A tyrosine on a β-strand of the archaeal transcription factor Pcc1 is the landmark of the site considered here, which also takes in neighbouring strands and one face of a helix. The binder is an antibody Fv, with residues numbered sequentially along each chain. Every structure, contact and outcome described below is a computational prediction, not a measurement.

Target sequence: MSQNNSFSIKSIIELQFKTSQIRDISYNSFLPEFTKLQTKRSEVYMEKKDDSTIVFKIKSNDITAFRASINEIISFGKVIDNTLRIVDNS

Starting design: VH: QVQLVESGGGLVQPGGSLRLSCAASGFTSVGGPRSWVRQAPGKGLEWVSAINFSGGNIYYADSVKGRFTISRDNSKNTLYLQMNSLRAEDTAVYYCARILYDEVDPTGLDVWGQGTLVTVSS VL: QSALTQPASVSGSPGQSITISCTGTSSDVEGYKYISWYQQHPGKAPKLMIYGASTRPSGVSNRFSGSKSGNTASLTISGLQAGDEADYYCSSTDEDTAVTVFGTGTKVEIK

The two are predicted to dock like this:
């Protein structure tokens, strides 16, 4: 009940993909990991935009929480990139 | 076909309990907060509660604090409202709704379910 | 907490323009920069018509317009049609908490 929910940093991150197929694969790969993007100090929203974009909308308590959120998105991107290479090589 | 579908409404006696569910499907987004709004027969809209995606930020209208509990199960895309110590004035159609974000700020409720009726009567 | 006041009813003739007011305290309207308007036909769920005080969602007719000045938000419906006969609610939303307050509601009648 007495949770402090003040957010100092609001950010939008767009990931542009070469094709809608790659975008959709990437979005579906983010979904099972999405809960890990949420922390007590950051709220994250993710949506498909246009044919080729994923948008993340992030509210963070401070710069440290913001950097943590970005690092998580980068880490998930590495997993997705590895998955896409496996699909391409099959 | 973005849809929200409420269920669990019905007739209950004063002092009783009821649990509402709201199943979501067809969304091209994830992570947004969800809200319950009610409307007593012949009356206006009354915001009841909201919850963020993680469940870490929860807010209630004063009229329901201590009696209602909002929760969500993100693995099932389902929102819940546990209603305890029900009173006659809780009689209403209960809607679940998605909060629209303009950039990073919540702005309005852009997707609504059809509602589920809760009647509290002896 | 239900501090947004609307007229109980507004009426107009087909083709006319009408305006619905939504008035609150400074903290309800001024402090909540995201004002929304909803249309509700009998037996149906509300439909978002305006958000951010003046922005129309995709699929909403440009006959609907919104504005905000001081403690008053306004919804204007131009070119009134029979399908516009419904209840209309304003709301204000706290940008940090998403706590929402609805207006008292206005019935629009077409003569």
């Amino acid at each position: 009940m007495s949770q402090n929910n003040s957010f100092s940093i609001k950010s939008i991150i767009e990931l542009q993909f070469k094709t809608s197929q790659i975008r959709d694969i990437s979005y579906n790969s983010f979904l099972p990991e999405f809960t890990k993007l949420q922390t007590k100090r950051s709220e994250v929203y993710m949506e498909k935009k246009d044919d080729s974009t994923i948008v993340f909308k992030i509210k963070s308590n401070d710069i440290t929480a913001f950097r943590a959120s970005i690092n998580e998105i980068i880490s998930f991107g590495k997993v997705i990139d590895n998955t896409l290479r496996i699909v391409d090589n099959s | 076909q973005v849809q929200l579908v409420e269920s669990g409404g019905g007739l209950v006696q004063p002092g009783g309990s009821l649990r509402l569910s709201c199943a979501a499907s067809g969304f091209t987004s994830v992570g947004g907060p969800r809200s319950w709004v009610r409307q007593a027969p012949g009356k206006g809209l009354e915001w009841v509660s909201a919850i963020n995606f993680s469940g870490g930020n929860i807010y209630y209208a004063d009229s329901v604090k201590g009696r209602f509990t909002i929760s969500r199960d993100n693995s099932k895309n389902t929102l819940y409202l546990q209603m305890n110590s029900l009173r006659a004035e809780d009689t209403a159609v209960y809607y679940c709704a998605r909060i629209l974000y303009d950039e990073v700020d919540p702005t309005g409720l852009d997707v609504w379910g059809q509602g589920t009726l809760v009647t509290v009567s002896s | 907490q239900s501090a947004l006041t609307q007229p109980a009813s507004v009426s107009g003739s087909p083709g006319q323009s009408i305006t619905i007011s939504c008035t609150g305290t400074s903290s309800d309207v001024e402090g909540y920069k995201y004002i929304s308007w909803y249309q509700q036909h009998p037996g149906k769920a509300p439909k978002l018509m305006i958000y951010g005080a003046s922005t129309r969602p995709s699929g909403v007719s440009n006959r609907f317009s919104g504005s905000k000045s001081g403690n008053t938000a306004s919804l204007t419906i131009s070119g009134l049609q029979a399908g516009d006969e419904a209840d209309y609610y304003c709301s204000s939303t706290d940008e940090d908490t998403a706590v929402t307050v609805f207006g008292t509601g206005t019935k629009v009648e077409i003569k």

In the starting model, heavy-chain T28, S29 and V30 of CDR-H1 run alongside the target strand that carries the tyrosine, Y45, forming backbone hydrogen bonds with target M46 and K48. In CDR-H2, heavy-chain N52 and N57 hydrogen-bond to target E43, and heavy-chain F53 rests against target F34 and Q38. CDR-H3 covers target K10, I12, K57 and K59. Each variant is compared with the parent sequence, meaning the best design up to that point.

## Variant 1

Heavy-chain N57→Q/E103→Q ranks lower than the parent sequence and is set aside. In the parent, heavy-chain N57 touches target N5 and hydrogen-bonds to target E43, while heavy-chain E103 lies against target I12. The variant cannot be placed reliably on the target, so its contacts are unknown. A longer amide at position 57 may misalign the hydrogen bond, but the two changes cannot be separated.

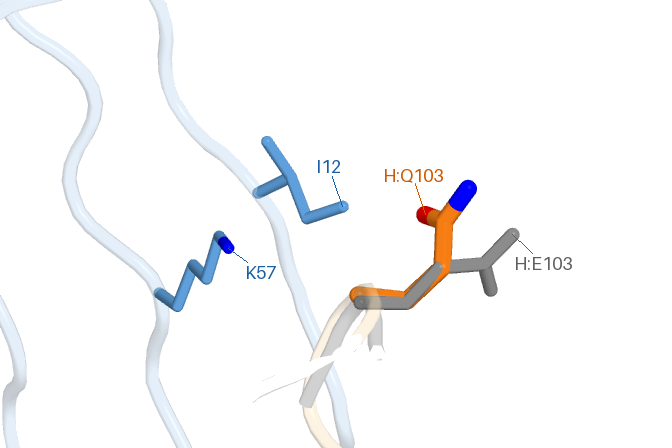
Heavy-chain E103→Q near target I12 and K57, with the old side chain in gray, the new one in orange and target residues in blue. These views use one predicted model apiece and draw its polar contacts as dashes; the discussion ignores those that don't recur across predictions.

## Variant 2

Heavy-chain D105→E leaves the ranking essentially unchanged, and the parent sequence stays. The aspartate in CDR-H3 forms a salt bridge with target K10, whereas the glutamate, one methylene longer, finds no lasting partner. Meanwhile, heavy-chain Y101 gains a backbone hydrogen bond to target K57, which may offset the loss.

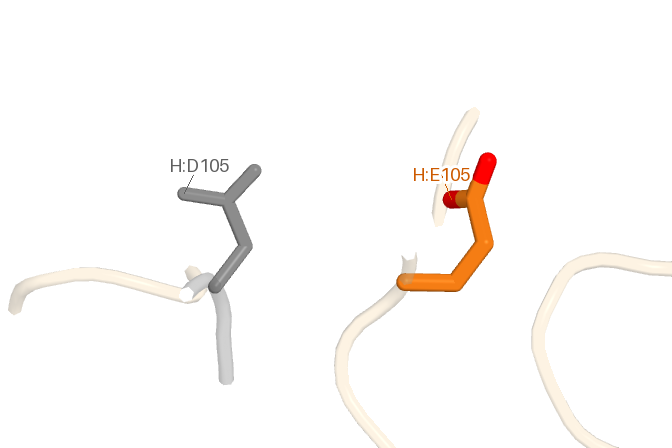
Heavy-chain D105→E, with the old binder laid onto the new pose and no target residue close enough to draw.

## Variant 3

With heavy-chain Y59→I/D105→E, the design ranks lower and is not kept. Heavy-chain Y59 in CDR-H2 only grazes target N5 in the parent, and the variant's binding mode is uncertain. Since D105→E alone is neutral, suspicion falls on the isoleucine or on the pairing. So faint a contact does not explain the decline.

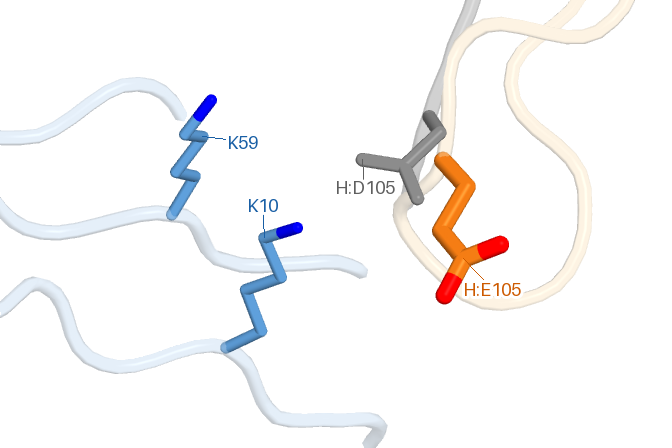
Heavy-chain D105→E beside target K10 and K59.

## Variant 4

Heavy-chain S54→Y ranks about level with the parent sequence, which is retained. The serine in CDR-H2 just reaches target Q38, while the tyrosine spreads across target L37, T39, S42 and V44. However, heavy-chain F53 loses its contact with target Q38, and heavy-chain N57 loses its hydrogen bond to target E43. The ring appears to gain new surface at the expense of its neighbours.

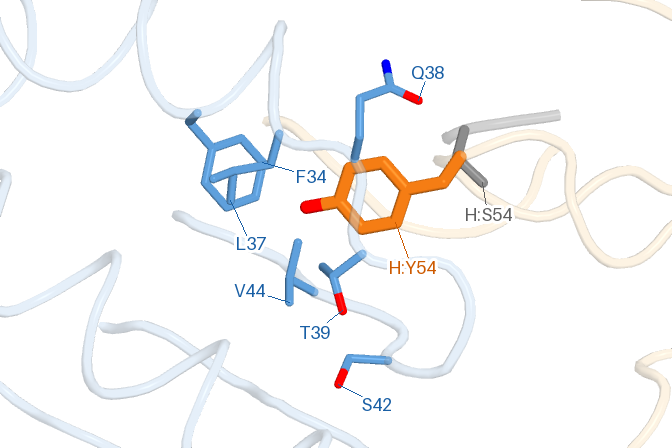
Heavy-chain S54→Y among target F34, L37, Q38, T39, S42 and V44.

## Variant 5

The pair heavy-chain T28→D/F53→T ranks lower and is dropped. In the parent, heavy-chain T28 makes backbone hydrogen bonds with target Y27 and K48 and lies against the lysine, while heavy-chain F53 meets target F34 and Q38. No dependable complex emerges for the variant. Aspartate might seem suited to a lysine neighbour, but it gives up a methyl group, and threonine cannot fill the space of a phenyl ring. Either could contribute.

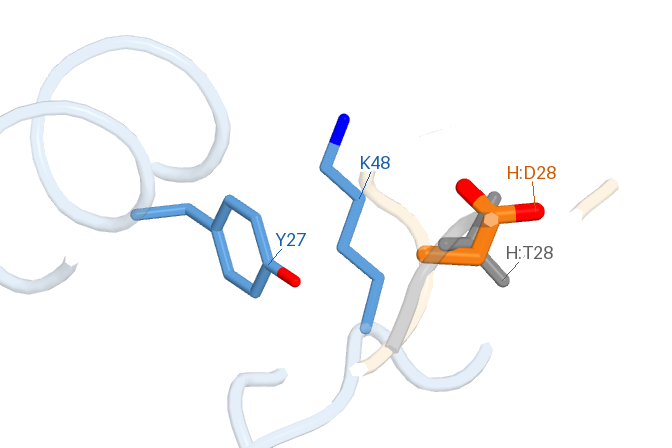
Heavy-chain T28→D next to target Y27 and K48.

## Variant 6

Heavy-chain G31→D/D105→F ranks far lower, so the parent sequence stands. Heavy-chain G31 in CDR-H1 skims target F34, V44 and Y45, and heavy-chain D105 pairs with target K10. The variant's placement is unresolved. It plausibly forces a charge into a tight, largely nonpolar space while also removing a salt bridge, although neither change is tested alone.

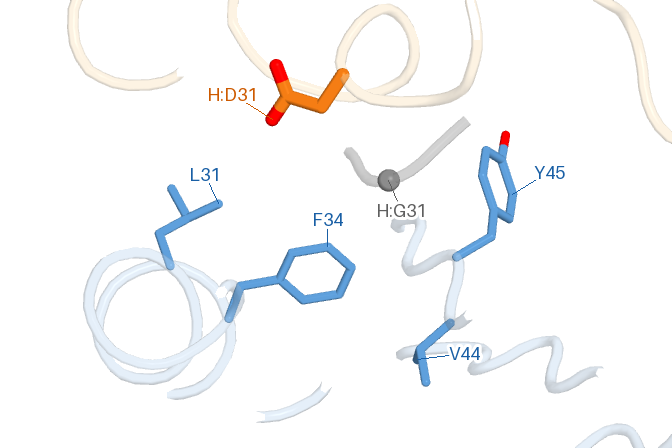
Heavy-chain G31→D near target L31, F34, V44 and Y45, with the variant laid onto the earlier design's pose.

## Variant 7

Heavy-chain G32→F/P106→A makes no appreciable difference to the ranking and is not carried forward. The phenylalanine lies against target Y45, which the glycine only brushes, and the alanine loses the proline's faint contact with target K59. Light-chain D96 also gains contact with target F7 and a salt bridge to target K10. These additions do not explain why the ranking stays level.

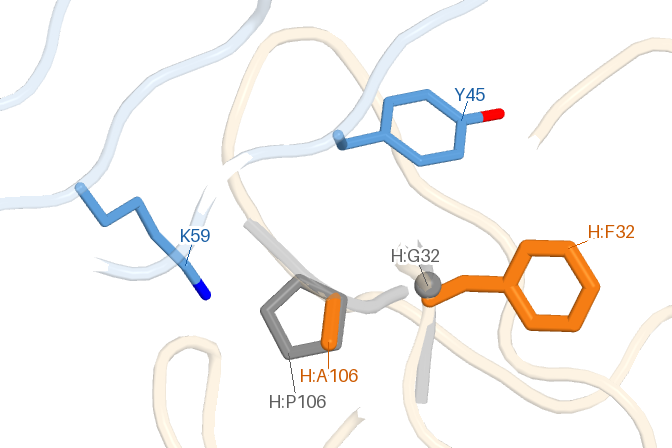
Heavy-chain G32→F/P106→A with target Y45 and K59.

## Variant 8

On its own, heavy-chain F53→S ranks lower, and the phenylalanine is kept. Its ring sits against target F34 on the helix and Q38 in the following loop, whereas the serine variant has no well-defined position on the target. A small polar side chain presumably leaves this surface uncovered, which also fits the threonine in variant 5.

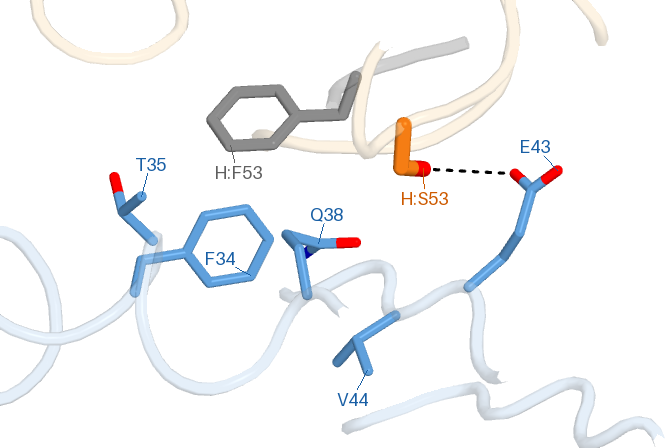
Heavy-chain F53→S near target F34, T35, Q38, E43 and V44.

## Variant 9

Combining heavy-chain V30→L with light-chain E95→K gives a design that ranks lower and is discarded. In the parent, heavy-chain V30 nestles among target L31, F34 and M46 and shares a backbone hydrogen bond with M46. Light-chain E95 in CDR-L3 is at the edge of target K59. The variant's contacts cannot be established. Leucine may be too long for the hollow, and a lysine near target K59 may be repelled, but the blame cannot be assigned.

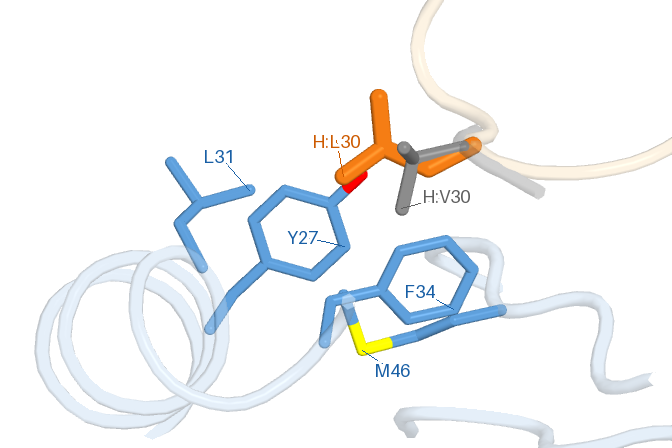
Heavy-chain V30→L among target Y27, L31, F34 and M46.

## Variant 10

Heavy-chain Y101→L/V104→T ranks higher and becomes the parent sequence. Within CDR-H3, the tyrosine makes only marginal contact with target K57, whereas the leucine settles against target Y45 and K57 and forms a backbone hydrogen bond to the latter. The threonine retains the valine's contacts with target K10, K57 and K59, but not the contact with I12 or the backbone hydrogen bond to K59. Leucine may fit better between a ring and a lysine's aliphatic stem, and threonine may suit the polar surroundings. The gain belongs to the pair.

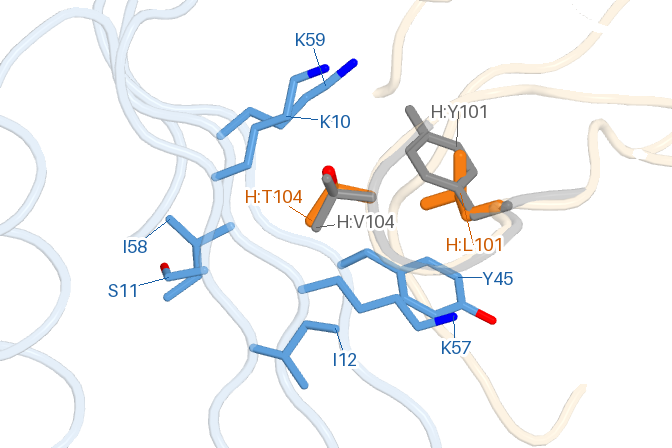
Heavy-chain Y101→L/V104→T with target K10, S11, I12, Y45, K57, I58 and K59.

## Variant 11

Heavy-chain E103→G also ranks higher, and the change is carried forward. In the current parent, the glutamate lies against target I12 and makes a backbone hydrogen bond to target K57. Glycine keeps that bond and gives up the I12 contact. Removing a charge from beside a hydrophobic residue may help, as may the greater freedom of a glycine backbone. The lower rank of variant 1 leaves this open, because its glutamine comes with a second change.

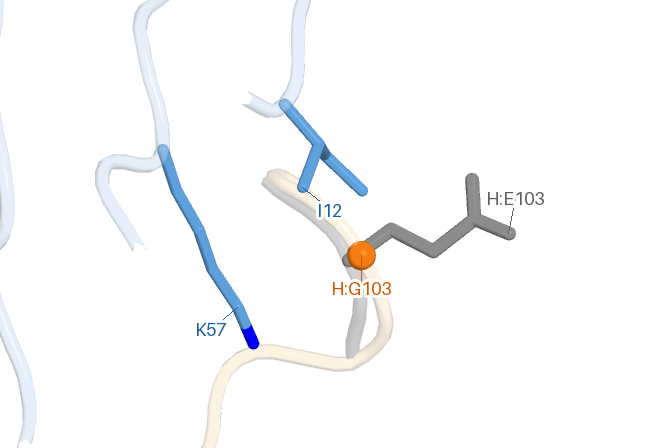
Heavy-chain E103→G beside target I12 and K57.

## Variant 12

For heavy-chain F53→Y, the design ranks far lower, and the parent sequence is retained. The phenylalanine contacts target F34 and Q38, but with one added hydroxyl the model no longer settles on a trustworthy complex. Taken with the serine and threonine variants, this suggests a close-fitting site that needs a nonpolar ring and has no room or partner for a polar tip.

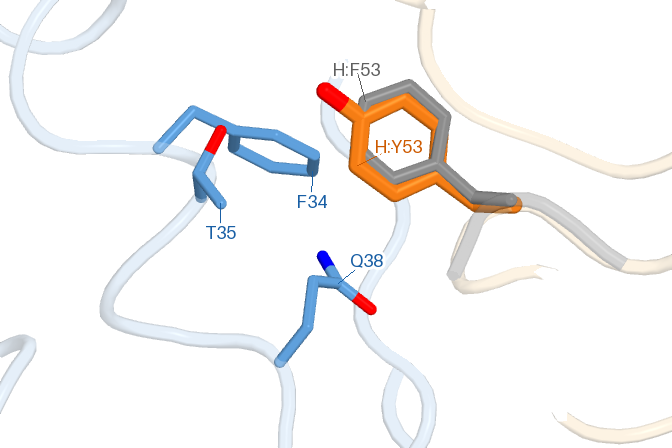
Heavy-chain F53→Y near target F34, T35 and Q38, with the variant laid onto the earlier design's pose.

## Variant 13

Heavy-chain N52→R ranks far lower and is not adopted. The asparagine lies against target E43 and hydrogen-bonds to it, while the arginine variant has no reliable binding mode. Although arginine complements glutamate in charge, it is probably too long for a position already so close to its partner.

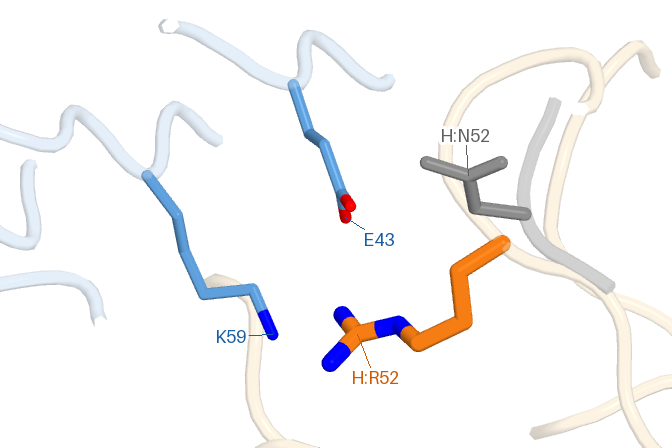
Heavy-chain N52→R near target E43 and K59, with the variant laid onto the earlier design's pose.

## Variant 14

With heavy-chain P33→Y, the design ranks higher and replaces the parent sequence. The proline in CDR-H1 has no persistent target contact, whereas the tyrosine reaches target E43, lying against it and forming a hydrogen bond. Elsewhere, heavy-chain D105 gains a salt bridge to target K59, and light-chain E95 gains a backbone hydrogen bond to the same lysine. The tyrosine appears to span a gap with a neutral donor, and may help seat the neighbouring loops.

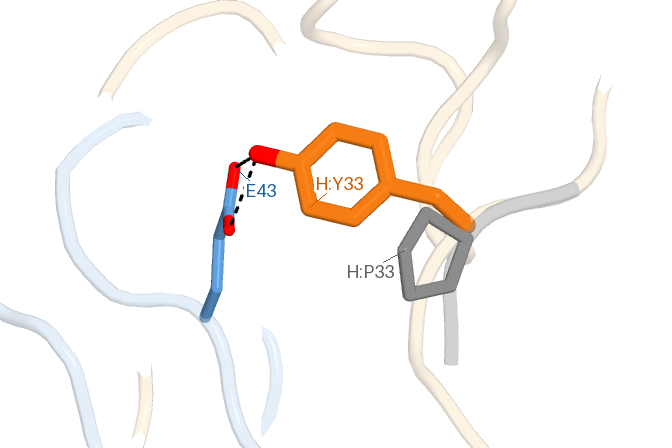
Heavy-chain P33→Y beside target E43.

## Variant 15

Heavy-chain G31→A/Y33→R ranks far lower, leaving the parent sequence in place. Heavy-chain G31 sits lightly against target F34, V44 and Y45, and heavy-chain Y33 engages target E43. The variant's orientation is uncertain. Even a methyl group may crowd position 31, in keeping with variant 6, and arginine may not reproduce the tyrosine's fit. Neither effect is isolated.

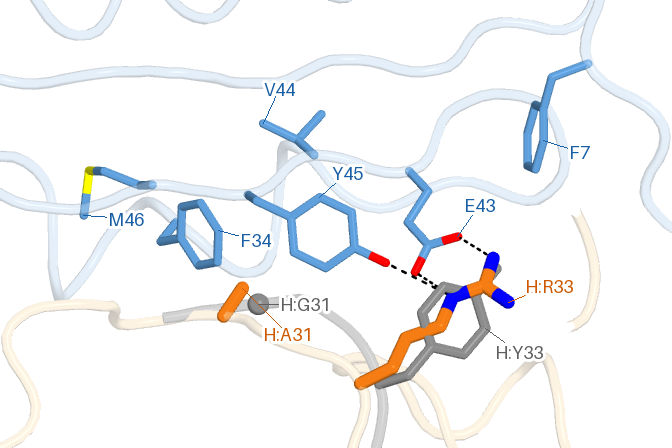
Heavy-chain G31→A/Y33→R near target F7, F34, E43, V44, Y45 and M46.

## Final design

The best design is variant 14, which carries heavy-chain P33→Y/Y101→L/E103→G/V104→T and an unaltered light chain. It ranks far higher than the starting design, and its interface is predicted with confidence.

Final sequence: VH: QVQLVESGGGLVQPGGSLRLSCAASGFTSVGGYRSWVRQAPGKGLEWVSAINFSGGNIYYADSVKGRFTISRDNSKNTLYLQMNSLRAEDTAVYYCARILLDGTDPTGLDVWGQGTLVTVSS VL: QSALTQPASVSGSPGQSITISCTGTSSDVEGYKYISWYQQHPGKAPKLMIYGASTRPSGVSNRFSGSKSGNTASLTISGLQAGDEADYYCSSTDEDTAVTVFGTGTKVEIK

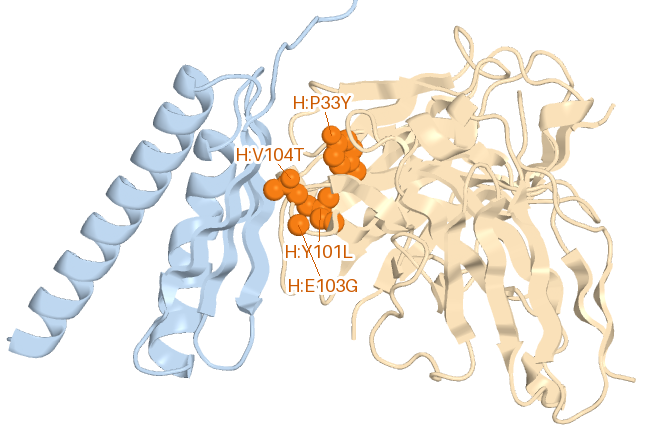
The final complex, with the target in pale blue, the binder in pale orange and side chains that differ from the start as orange spheres.

The predictions favor a binder whose CDR-H1 backbone, at heavy-chain T28 to V30, hydrogen-bonds to target Y27, M46 and K48. The nonpolar patch around target F34 is served by a compact valine at heavy-chain 30 and a phenylalanine at heavy-chain 53, the latter outranking both serine and tyrosine. Target E43 is best met by neutral hydrogen-bond donors, namely heavy-chain Y33, N52 and N57.

Over target Y45 and the lysines K10, K57 and K59, the favored CDR-H3 has leucine at heavy-chain 101 together with threonine at 104, and glycine at 103. Heavy-chain D105 and light-chain E95 supply the complementary negative charge.

The results argue against arginine at heavy-chain 52 and any hydroxyl-bearing replacement at 53. Less firmly, since these changes come in pairs, they discourage a side chain at heavy-chain 31, leucine at 30, arginine at 33 and charge reversal at light-chain 95. Aromatic additions at heavy-chain 32 and 54 enlarge the modelled interface in variants that rank no higher, so extra contact alone does not make a better design.